# Side-chain replacements in a minibinder against prefoldin subunit beta

The target was prefoldin subunit beta from Methanocorpusculaceae.

Target sequence: MTAPQQAAGIPPQIQQQLGMFQQIQQQLQQVSSQKMQYEMTLRETKRALEEIEAAADDSVIYSAIGSILIQKQKAAVKAELEEKVDSLELRIGSLDKQEKAMTTKAAQLQKQIQEAISGGVPAAQ

Starting binder sequence: SKVIVIYQNQVTHVEMERRGDRLHLVARAKVGDRRYVMEGYRPISADPSPEEIARQVLEHVKLFVSLIWAIEAALQ

Predicted structure:
């Protein structure tokens, strides 16, 4: 995507800032999408953990991996699901911090660009 | 016999019973307040190995889970 075209008089620094803003927005969309995918997986994993915890201790449990069923003990499945929950929560927390930092940077850059366009920009800079 | 199969984060309860040259399968799962059931028969050899039985169970569960997700997607 090329930078938006404006009337004559837009300094190259403003054009560069528009490109940087677009790049941050693209990266933010990727981070937000990944965070949402992990959040969905987290909900599914917690639901599975609840059902496994409610299962009888003598239940025969298989985990499907690719084309293979692997028999596992209830305690082992519970531990694996708990570890997955912990891992997903850590990844979501990291992405949340990154998302917030990038949102702040995007808002600051947008404000700087708008002020420069609205209030005039120094020539030759 | 009854087993629990976890496939793609979906817990499925499977009841199975051999009926001659076929395996009778009833799969049950819950998503939120909705309950799903899929009954079917799958072919088996006269002296099926545990691997053959597992393959037939997994194929039934894969189809079941894919149908559940298609229905859930249509409801959103």
């Amino acid at each position: 995507m090329t930078a938006p075209q404006q009337a004559a008089g837009i300094p190259p620094q403003i054009q560069q800032q528009l490109g940087m803003f677009q790049q941050i927005q693209q990266q933010l969309q990727q981070v937000s999408s990944q965070k949402m995918q992990y959040e969905m997986t987290l909900r599914e994993t917690k639901r599975a953990l609840e059902e496994i915890e409610a299962a009888a201790d003598d239940s025969v449990i298989y985990s499907a991996i690719g084309s293979i069923l692997i028999q596992k003990q209830k305690a082992a499945v519970k531990a694996e699901l708990e570890e997955k929950v912990d891992s997903l929560e850590l990844r979501i927390g990291s992405l949340d911090k990154q998302e917030k930092a990038m949102t702040t940077k995007a808002a600051q850059l947008q404000k700087q660009i708008q002020e420069a366009i609205s209030g005039g920009v120094p020539a030759a800079q | 016999s009854k087993v629990i199969v976890i496939y793609q984060n979906q817990v499925t309860h499977v009841e199975m019973e051999r009926r001659g040259d076929r395996l009778h399968l009833v799969a049950r799962a819950k998503v939120g307040d909705r309950r799903y059931v899929m009954e079917g028969y799958r072919p088996i050899s006269a002296d099926p190995s545990p691997e053959e039985i597992a393959r037939q169970v997994l194929e039934h569960v894969k189809l079941f889970v894919s149908l559940i997700w298609a229905i859930e997607a249509a409801l959103q």

All structures and binding effects described here, however plausible, were computed rather than measured.

## 1. Val5Ile + Val11Ile + Leu58Ala

Val5Ile + Val11Ile + Leu58Ala was predicted to impair binding relative to the starting design, which remained the incumbent. In the starting binder, Val5 on the first strand only grazed the target, Val11 on the second strand lay against target Ala48 and Glu51, and Leu58 on the helix rested on target Ser67, Ile68 and Leu69. The variant could not be placed reliably, so its contacts were unknown. Shortening Leu58 plausibly removed useful packing, but its effect was not separated from that of the two larger strand residues.

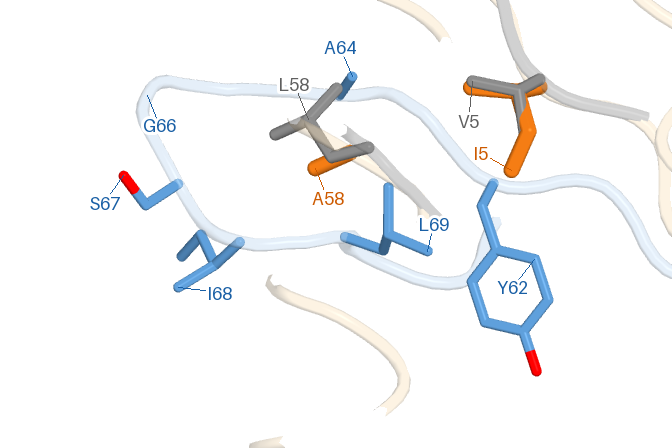
Binder replacements Leu58Ala and Val5Ile near target Tyr62, Ser67, Ile68 and Leu69, with old side chains in gray, new ones in orange and target residues in blue. In every panel, a dashed line is a polar contact in that particular model; a bond that most other predictions lack is treated as absent in the text.

## 2. Ile6Val

Ile6Val was predicted to be neutral and was not retained. Ile6, on the binder's first strand, contacted target Ile52 and Ile61 and formed backbone hydrogen bonds with target Tyr62 and Ala64. Valine lost the side-chain packing but preserved the hydrogen bonds. Both residues are beta-branched and suit a strand, so backbone pairing may have mattered more here than the extra carbon.

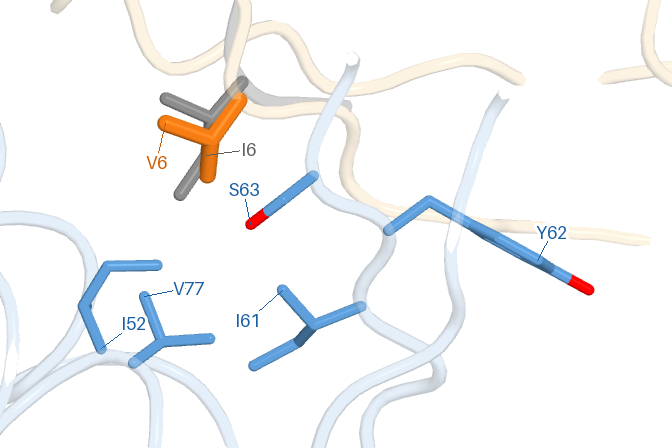
Binder replacement Ile6Val with target Ile52, Ile61, Tyr62 and Val77.

## 3. Asn9Ser

Asn9Ser left predicted affinity essentially unchanged, and the incumbent stood. Asn9, in the loop after the binder's first strand, was hydrogen-bonded to target Lys84. Serine maintained that bond and formed another with target Thr45. A small, uncharged polar residue thus appeared to fit, although the added bond brought no evident gain.

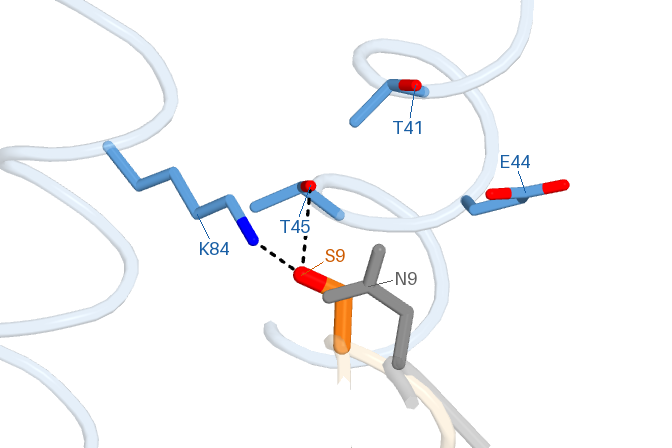
Binder replacement Asn9Ser with target Glu44, Thr45 and Lys84.

## 4. Asn9Leu + Ala54Gln + Leu58Lys

Predicted affinity fell with Asn9Leu + Ala54Gln + Leu58Lys, and the design was discarded. The binder shifted on the target. Its Leu9 lay against target Glu44, without the hydrogen bond to target Lys84. On the binder helix, position 54 moved from the edge of target Leu69 to glancing contact with target Met36 and Glu39, while position 58 left target Ser67, Ile68 and Leu69 for Met36 and Met40.

Binder Ser1, Lys2 and Ile4 gained contacts with target Asp58, Val60 and Ala55, respectively, whereas binder Val3, Ile4 and Val11 lost packing against target Val60, Ile61 and Ala48. Polar helix residues may have been a poor match for the largely nonpolar original patch, but no replacement was isolated.

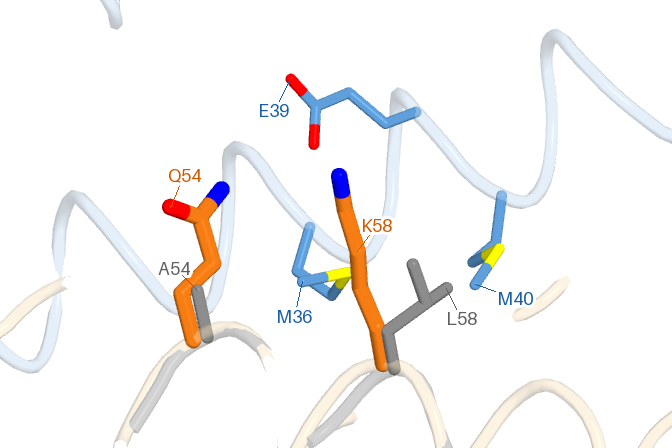
Binder replacements Leu58Lys and Ala54Gln with target Met36, Glu39 and Met40, the old binder being superimposed on the new pose.

## 5. Leu58Val

Leu58Val was computed to be unfavorable, so leucine was kept. From the binder helix, valine still reached target Ser67 and Leu69 but no longer reached Ile68. Leucine's greater length probably allowed fuller coverage of this patch. Valine's lower helix propensity may also have contributed.

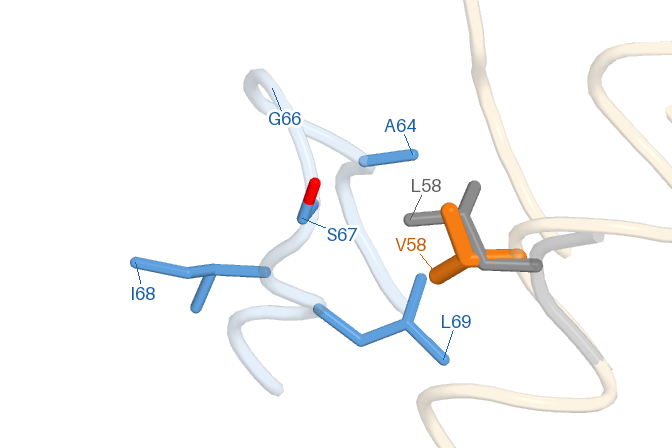
Binder replacement Leu58Val with target Ser67, Ile68 and Leu69.

## 6. Val5Glu + Val11Pro + Lys62Arg

Val5Glu + Val11Pro + Lys62Arg was predicted to be strongly deleterious and was rejected. In the incumbent, Val5 lay loosely beside target Tyr62, Ala64 and Leu69, Val11 contacted target Ala48 and Glu51, and the helix residue Lys62 brushed target Gly66 and Ser67. No dependable bound arrangement emerged for the variant. Proline, which lacks a backbone amide hydrogen, could have disturbed the binder's second strand, and glutamate would have brought charge into nonpolar surroundings. Neither effect was tested alone.

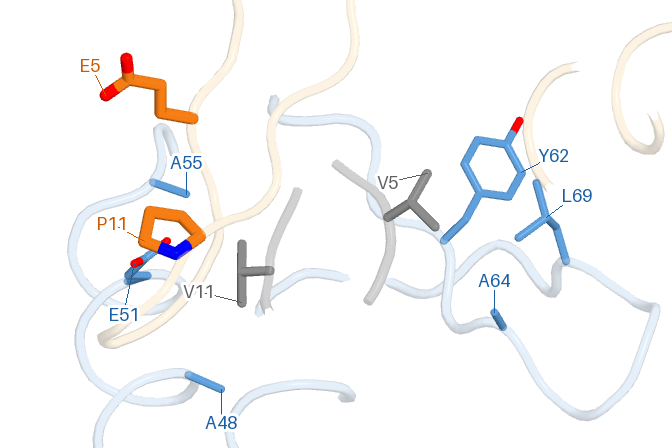
Binder replacements Val11Pro and Val5Glu, superimposed on the earlier design's pose, with target Ala48, Glu51, Tyr62 and Leu69.

## 7. Lys2Leu + Ile4Phe + Ile6Ser

With Lys2Leu + Ile4Phe + Ile6Ser, predicted affinity decreased sharply, and the incumbent was unchanged. All three positions lay on the binder's first strand. Lys2 had only skimmed target Val60, but Ile4 and Ile6 had paired with the backbone of target Val60, Tyr62 and Ala64 while together covering target Ile52 and Ile61. The variant's placement was uncertain. A bulky ring at position 4 or a small polar residue at position 6 might have unsettled this pairing, although the individual effects were unresolved.

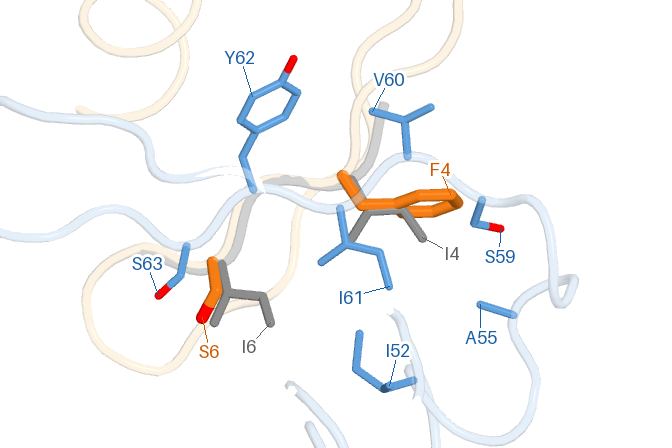
Binder replacements Ile4Phe and Ile6Ser, superimposed on the earlier design's pose, with target Ile52, Val60, Ile61 and Tyr62.

## 8. Trp69Arg

Trp69Arg was predicted to improve binding, and this design became the incumbent. Trp69, on the binder helix, had made no persistent contact with the target, whereas arginine formed a salt bridge with target Glu44. A long, positively charged side chain was a reasonable match for this acidic helix residue. However, the gain could have come from removing the large aromatic ring as well as from adding the ion pair, and this comparison did not distinguish them.

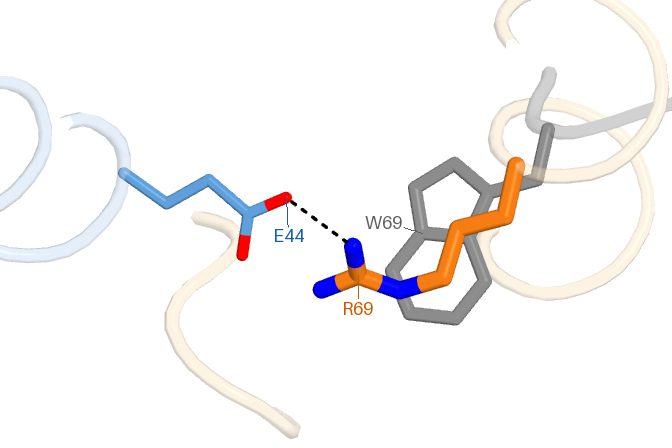
Binder replacement Trp69Arg with target Glu44.

## 9. Asn9Asp

Asn9Asp was predicted to be deleterious and was dropped. In the binder loop, the hydrogen bond to target Lys84 became a salt bridge, but the new carboxylate also lay close to target Glu44. Because asparagine and aspartate are similar in size, charge was the likely cause. Repulsion from the glutamate may have outweighed attraction to the lysine, consistent with the tolerance of uncharged serine.

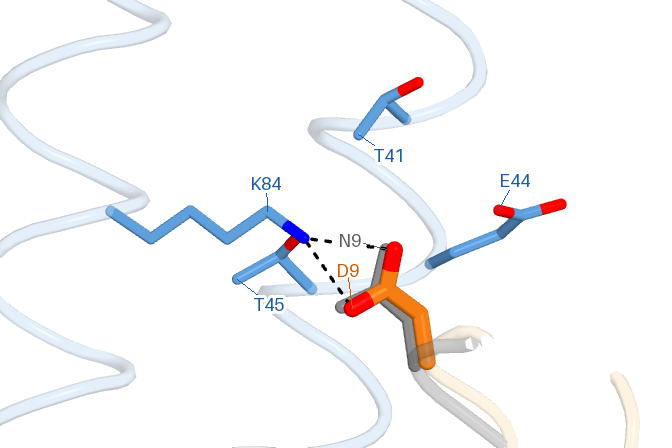
Binder replacement Asn9Asp with target Glu44, Thr45 and Lys84.

## 10. Ile4Ala + Leu58Met + Lys62Tyr

Ile4Ala + Leu58Met + Lys62Tyr was computed to be highly unfavorable and was not carried forward. In the incumbent, Ile4 rested on target Ile61, Leu58 covered target Ser67 through Leu69, and Lys62 lay at the margin of the interface. The variant's complex was too uncertain for contacts to be assigned. Trimming the strand residue while reshaping the helix face may have weakened both packing regions, but the loss could not be attributed to one replacement.

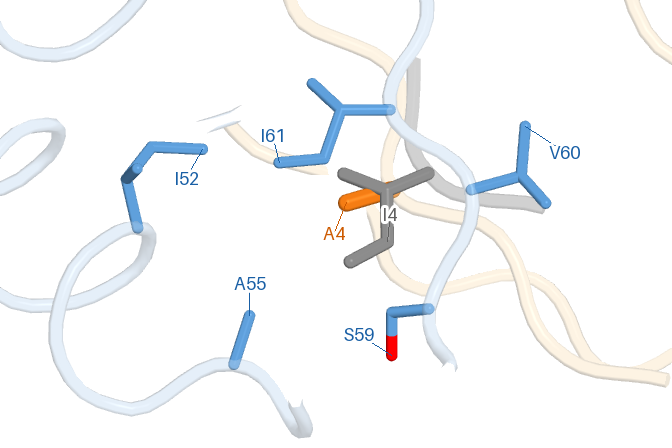
Binder replacement Ile4Ala with target Ile52, Ala55, Val60 and Ile61.

## 11. Val3Phe

Predicted affinity rose with Val3Phe, which joined Trp69Arg in the new incumbent. On the binder's first strand, phenylalanine contacted target Val60 and Tyr62, as valine had. The larger ring may have covered this hydrophobic and aromatic surface more completely, although the unchanged partners did not establish that. Elsewhere, binder Leu58 lost its packing against target Leu69.

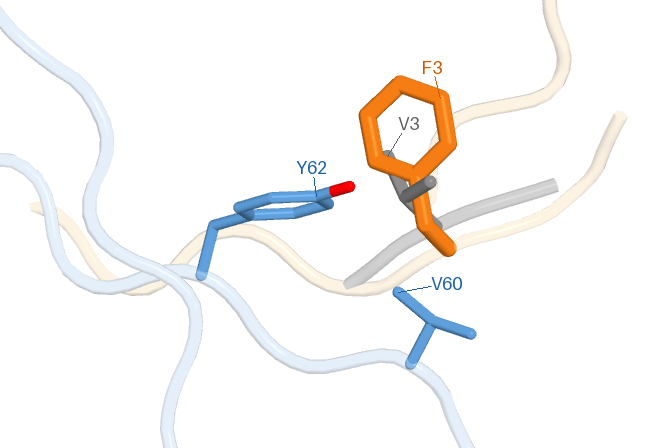
Binder replacement Val3Phe with target Val60 and Tyr62.

## 12. Glu51Ala

Glu51Ala, on the binder helix, was computed to be neutral and was not adopted. Neither glutamate nor alanine engaged the target consistently. Removing the charge probably mattered little because it had no partner across the interface, and alanine is readily accommodated in helices.

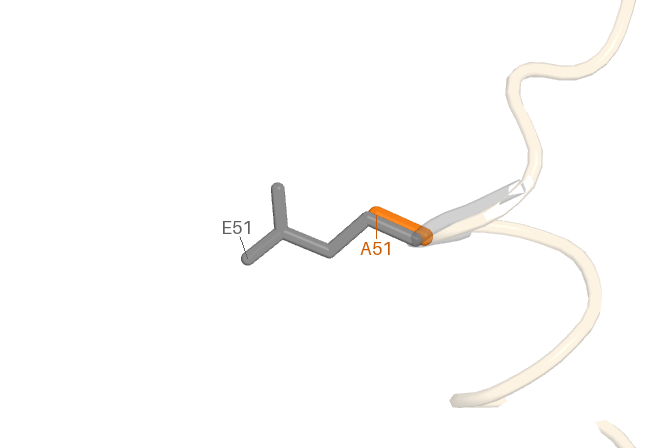
Binder replacement Glu51Ala, with no target residue near enough to be drawn.

## 13. Ile6Val

Ile6Val, now in the binder carrying Phe3 and Arg69, again made little difference to predicted affinity, and the incumbent stood. Packing against target Ile52, Ile61 and Val77 was lost, while the backbone hydrogen bonds to target Tyr62 and Ala64 persisted. Binder Asn9 also gained contact with target Glu44. The result suggested that isoleucine's additional packing was dispensable while the strands remained paired.

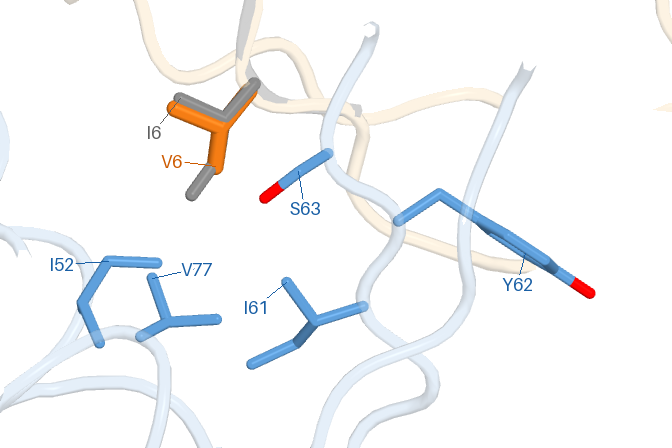
Binder replacement Ile6Val with target Ile52, Ile61, Tyr62 and Val77.

## 14. Ile6Val + Lys62Arg + Ala70Glu

Ile6Val + Lys62Arg + Ala70Glu was predicted to be neutral and was set aside. Binder Val6 again kept the backbone bonds without isoleucine's packing. On the binder helix, Arg62 formed a hydrogen bond to the backbone of target Gly66, which lysine had only grazed, and position 70 had no lasting target contact before or after. The effects may have been individually small or may have offset one another.

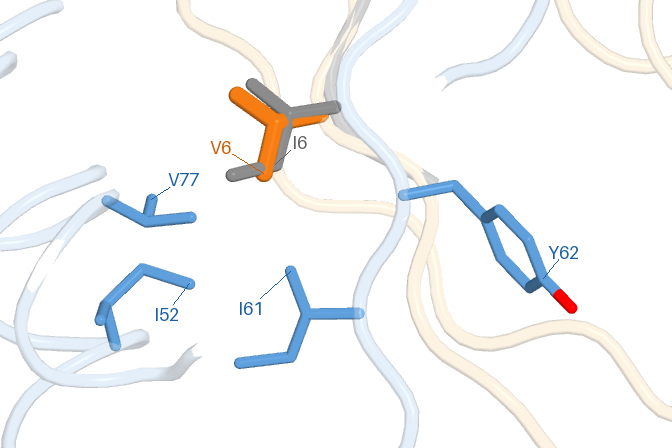
Binder replacement Ile6Val beside target Ile52, Ile61, Tyr62 and Val77.

## 15. Lys30Asn

Predicted affinity held steady with Lys30Asn, and lysine was retained. From the binder's third strand, both side chains made only marginal contact with target Glu51. Despite their opposite charges, the lysine and glutamate had apparently not formed a useful ion pair.

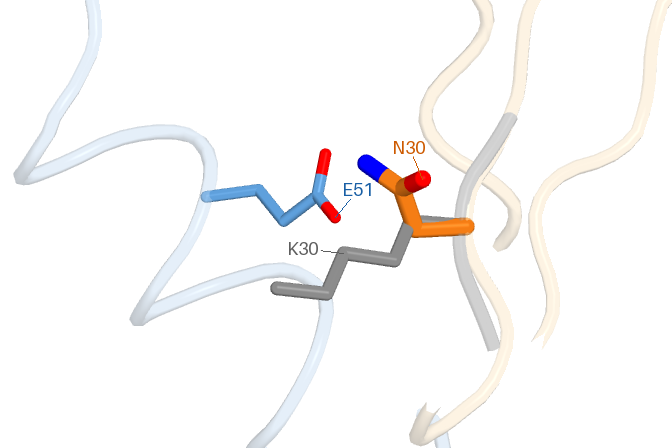
Binder replacement Lys30Asn with target Glu51.

## 16. Arg69Ala

Arg69Ala was computed to be neither favorable nor unfavorable, and arginine stayed in the incumbent. Alanine lost the salt bridge to target Glu44 and made no stable contact in its place. The ion pair therefore seemed to contribute little, and the earlier predicted benefit of Trp69Arg may have owed more to removing tryptophan. The contacts did not explain why tryptophan was disfavored.

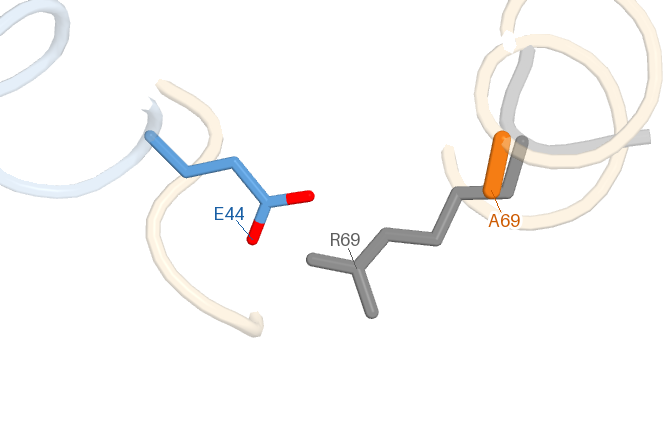
Binder replacement Arg69Ala with target Glu44.

## 17. Ile6Val + Asn9Ser + Asp21Leu

Ile6Val + Asn9Ser + Asp21Leu was predicted to be beneficial, and all three replacements entered the incumbent. Binder Val6 retained its backbone pairing while giving up packing against target Ile52, Ile61 and Val77. Binder Ser9 kept the hydrogen bond to target Lys84, added one to target Thr45, and settled against target Glu44 and Thr45. Position 21, in a binder loop, had no sustained target contact as either residue.

The closer fit of Ser9 was a possible contributor. However, Ile6Val and Asn9Ser had each been neutral alone, the latter in the starting design, and Asp21Leu was never tested separately. The gain could be assigned only to the combination.

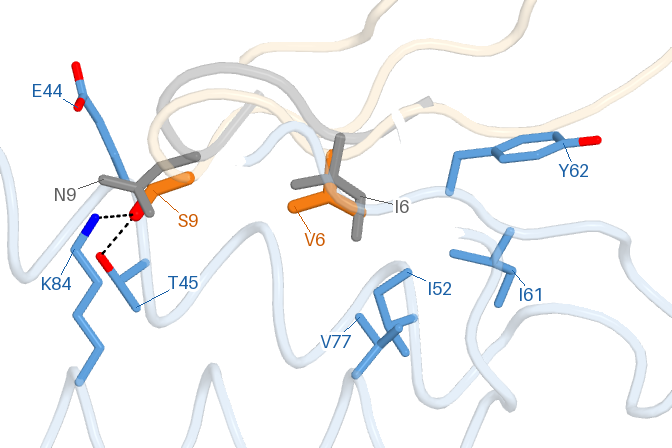
Binder replacements Ile6Val and Asn9Ser with target Glu44, Thr45, Ile52, Ile61 and Lys84.

## Final design and predicted preferences of the target

Design 17 was the best overall. It carried Val3Phe + Ile6Val + Asn9Ser + Asp21Leu + Trp69Arg, had a confidently modelled interface, and was predicted to bind far better than the starting design.

Final binder sequence: SKFIVVYQSQVTHVEMERRGLRLHLVARAKVGDRRYVMEGYRPISADPSPEEIARQVLEHVKLFVSLIRAIEAALQ

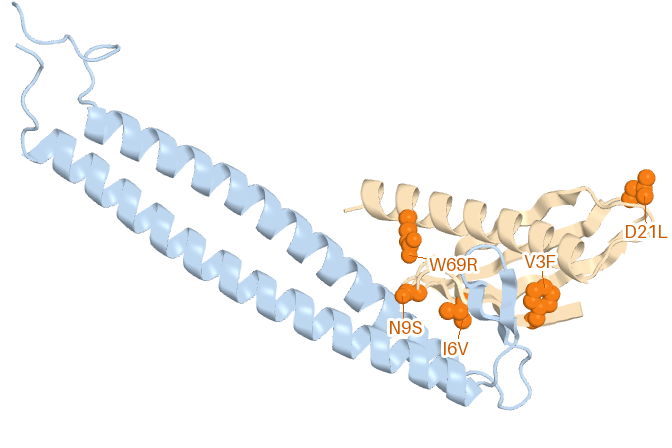
The whole final complex, with the target in pale blue, the binder in pale orange and side chains that differ from the start as orange spheres.

The predictions favored a binder whose first strand paired, through positions 4 and 6, with the backbone of target Val60, Tyr62 and Ala64. Along that strand, they favored phenylalanine over valine at position 3, retained isoleucine at position 4 against target Ile61, and accepted isoleucine or valine at position 6. Binder Tyr7 covered target Ala64, and binder Val11 met target Ala48, Glu51 and Ile52, although neither was varied alone.

On the binder helix, leucine was preferred to valine at position 58, probably for its reach to target Ile68, while binder Ala54 and Val57 supplied nonpolar contact with target Leu69. Binder position 69 accepted arginine or alanine, with tryptophan less favorable. Loop position 9 suited a small, uncharged hydrogen-bonding residue near target Glu44, Thr45 and Lys84.

The predictions argued against negative charge at binder position 9 and against shortening Leu58. With less certainty, because the replacements came in groups, they also discouraged lysine at position 58, proline at position 11, polar residues at positions 5 and 6, and large size changes at position 4.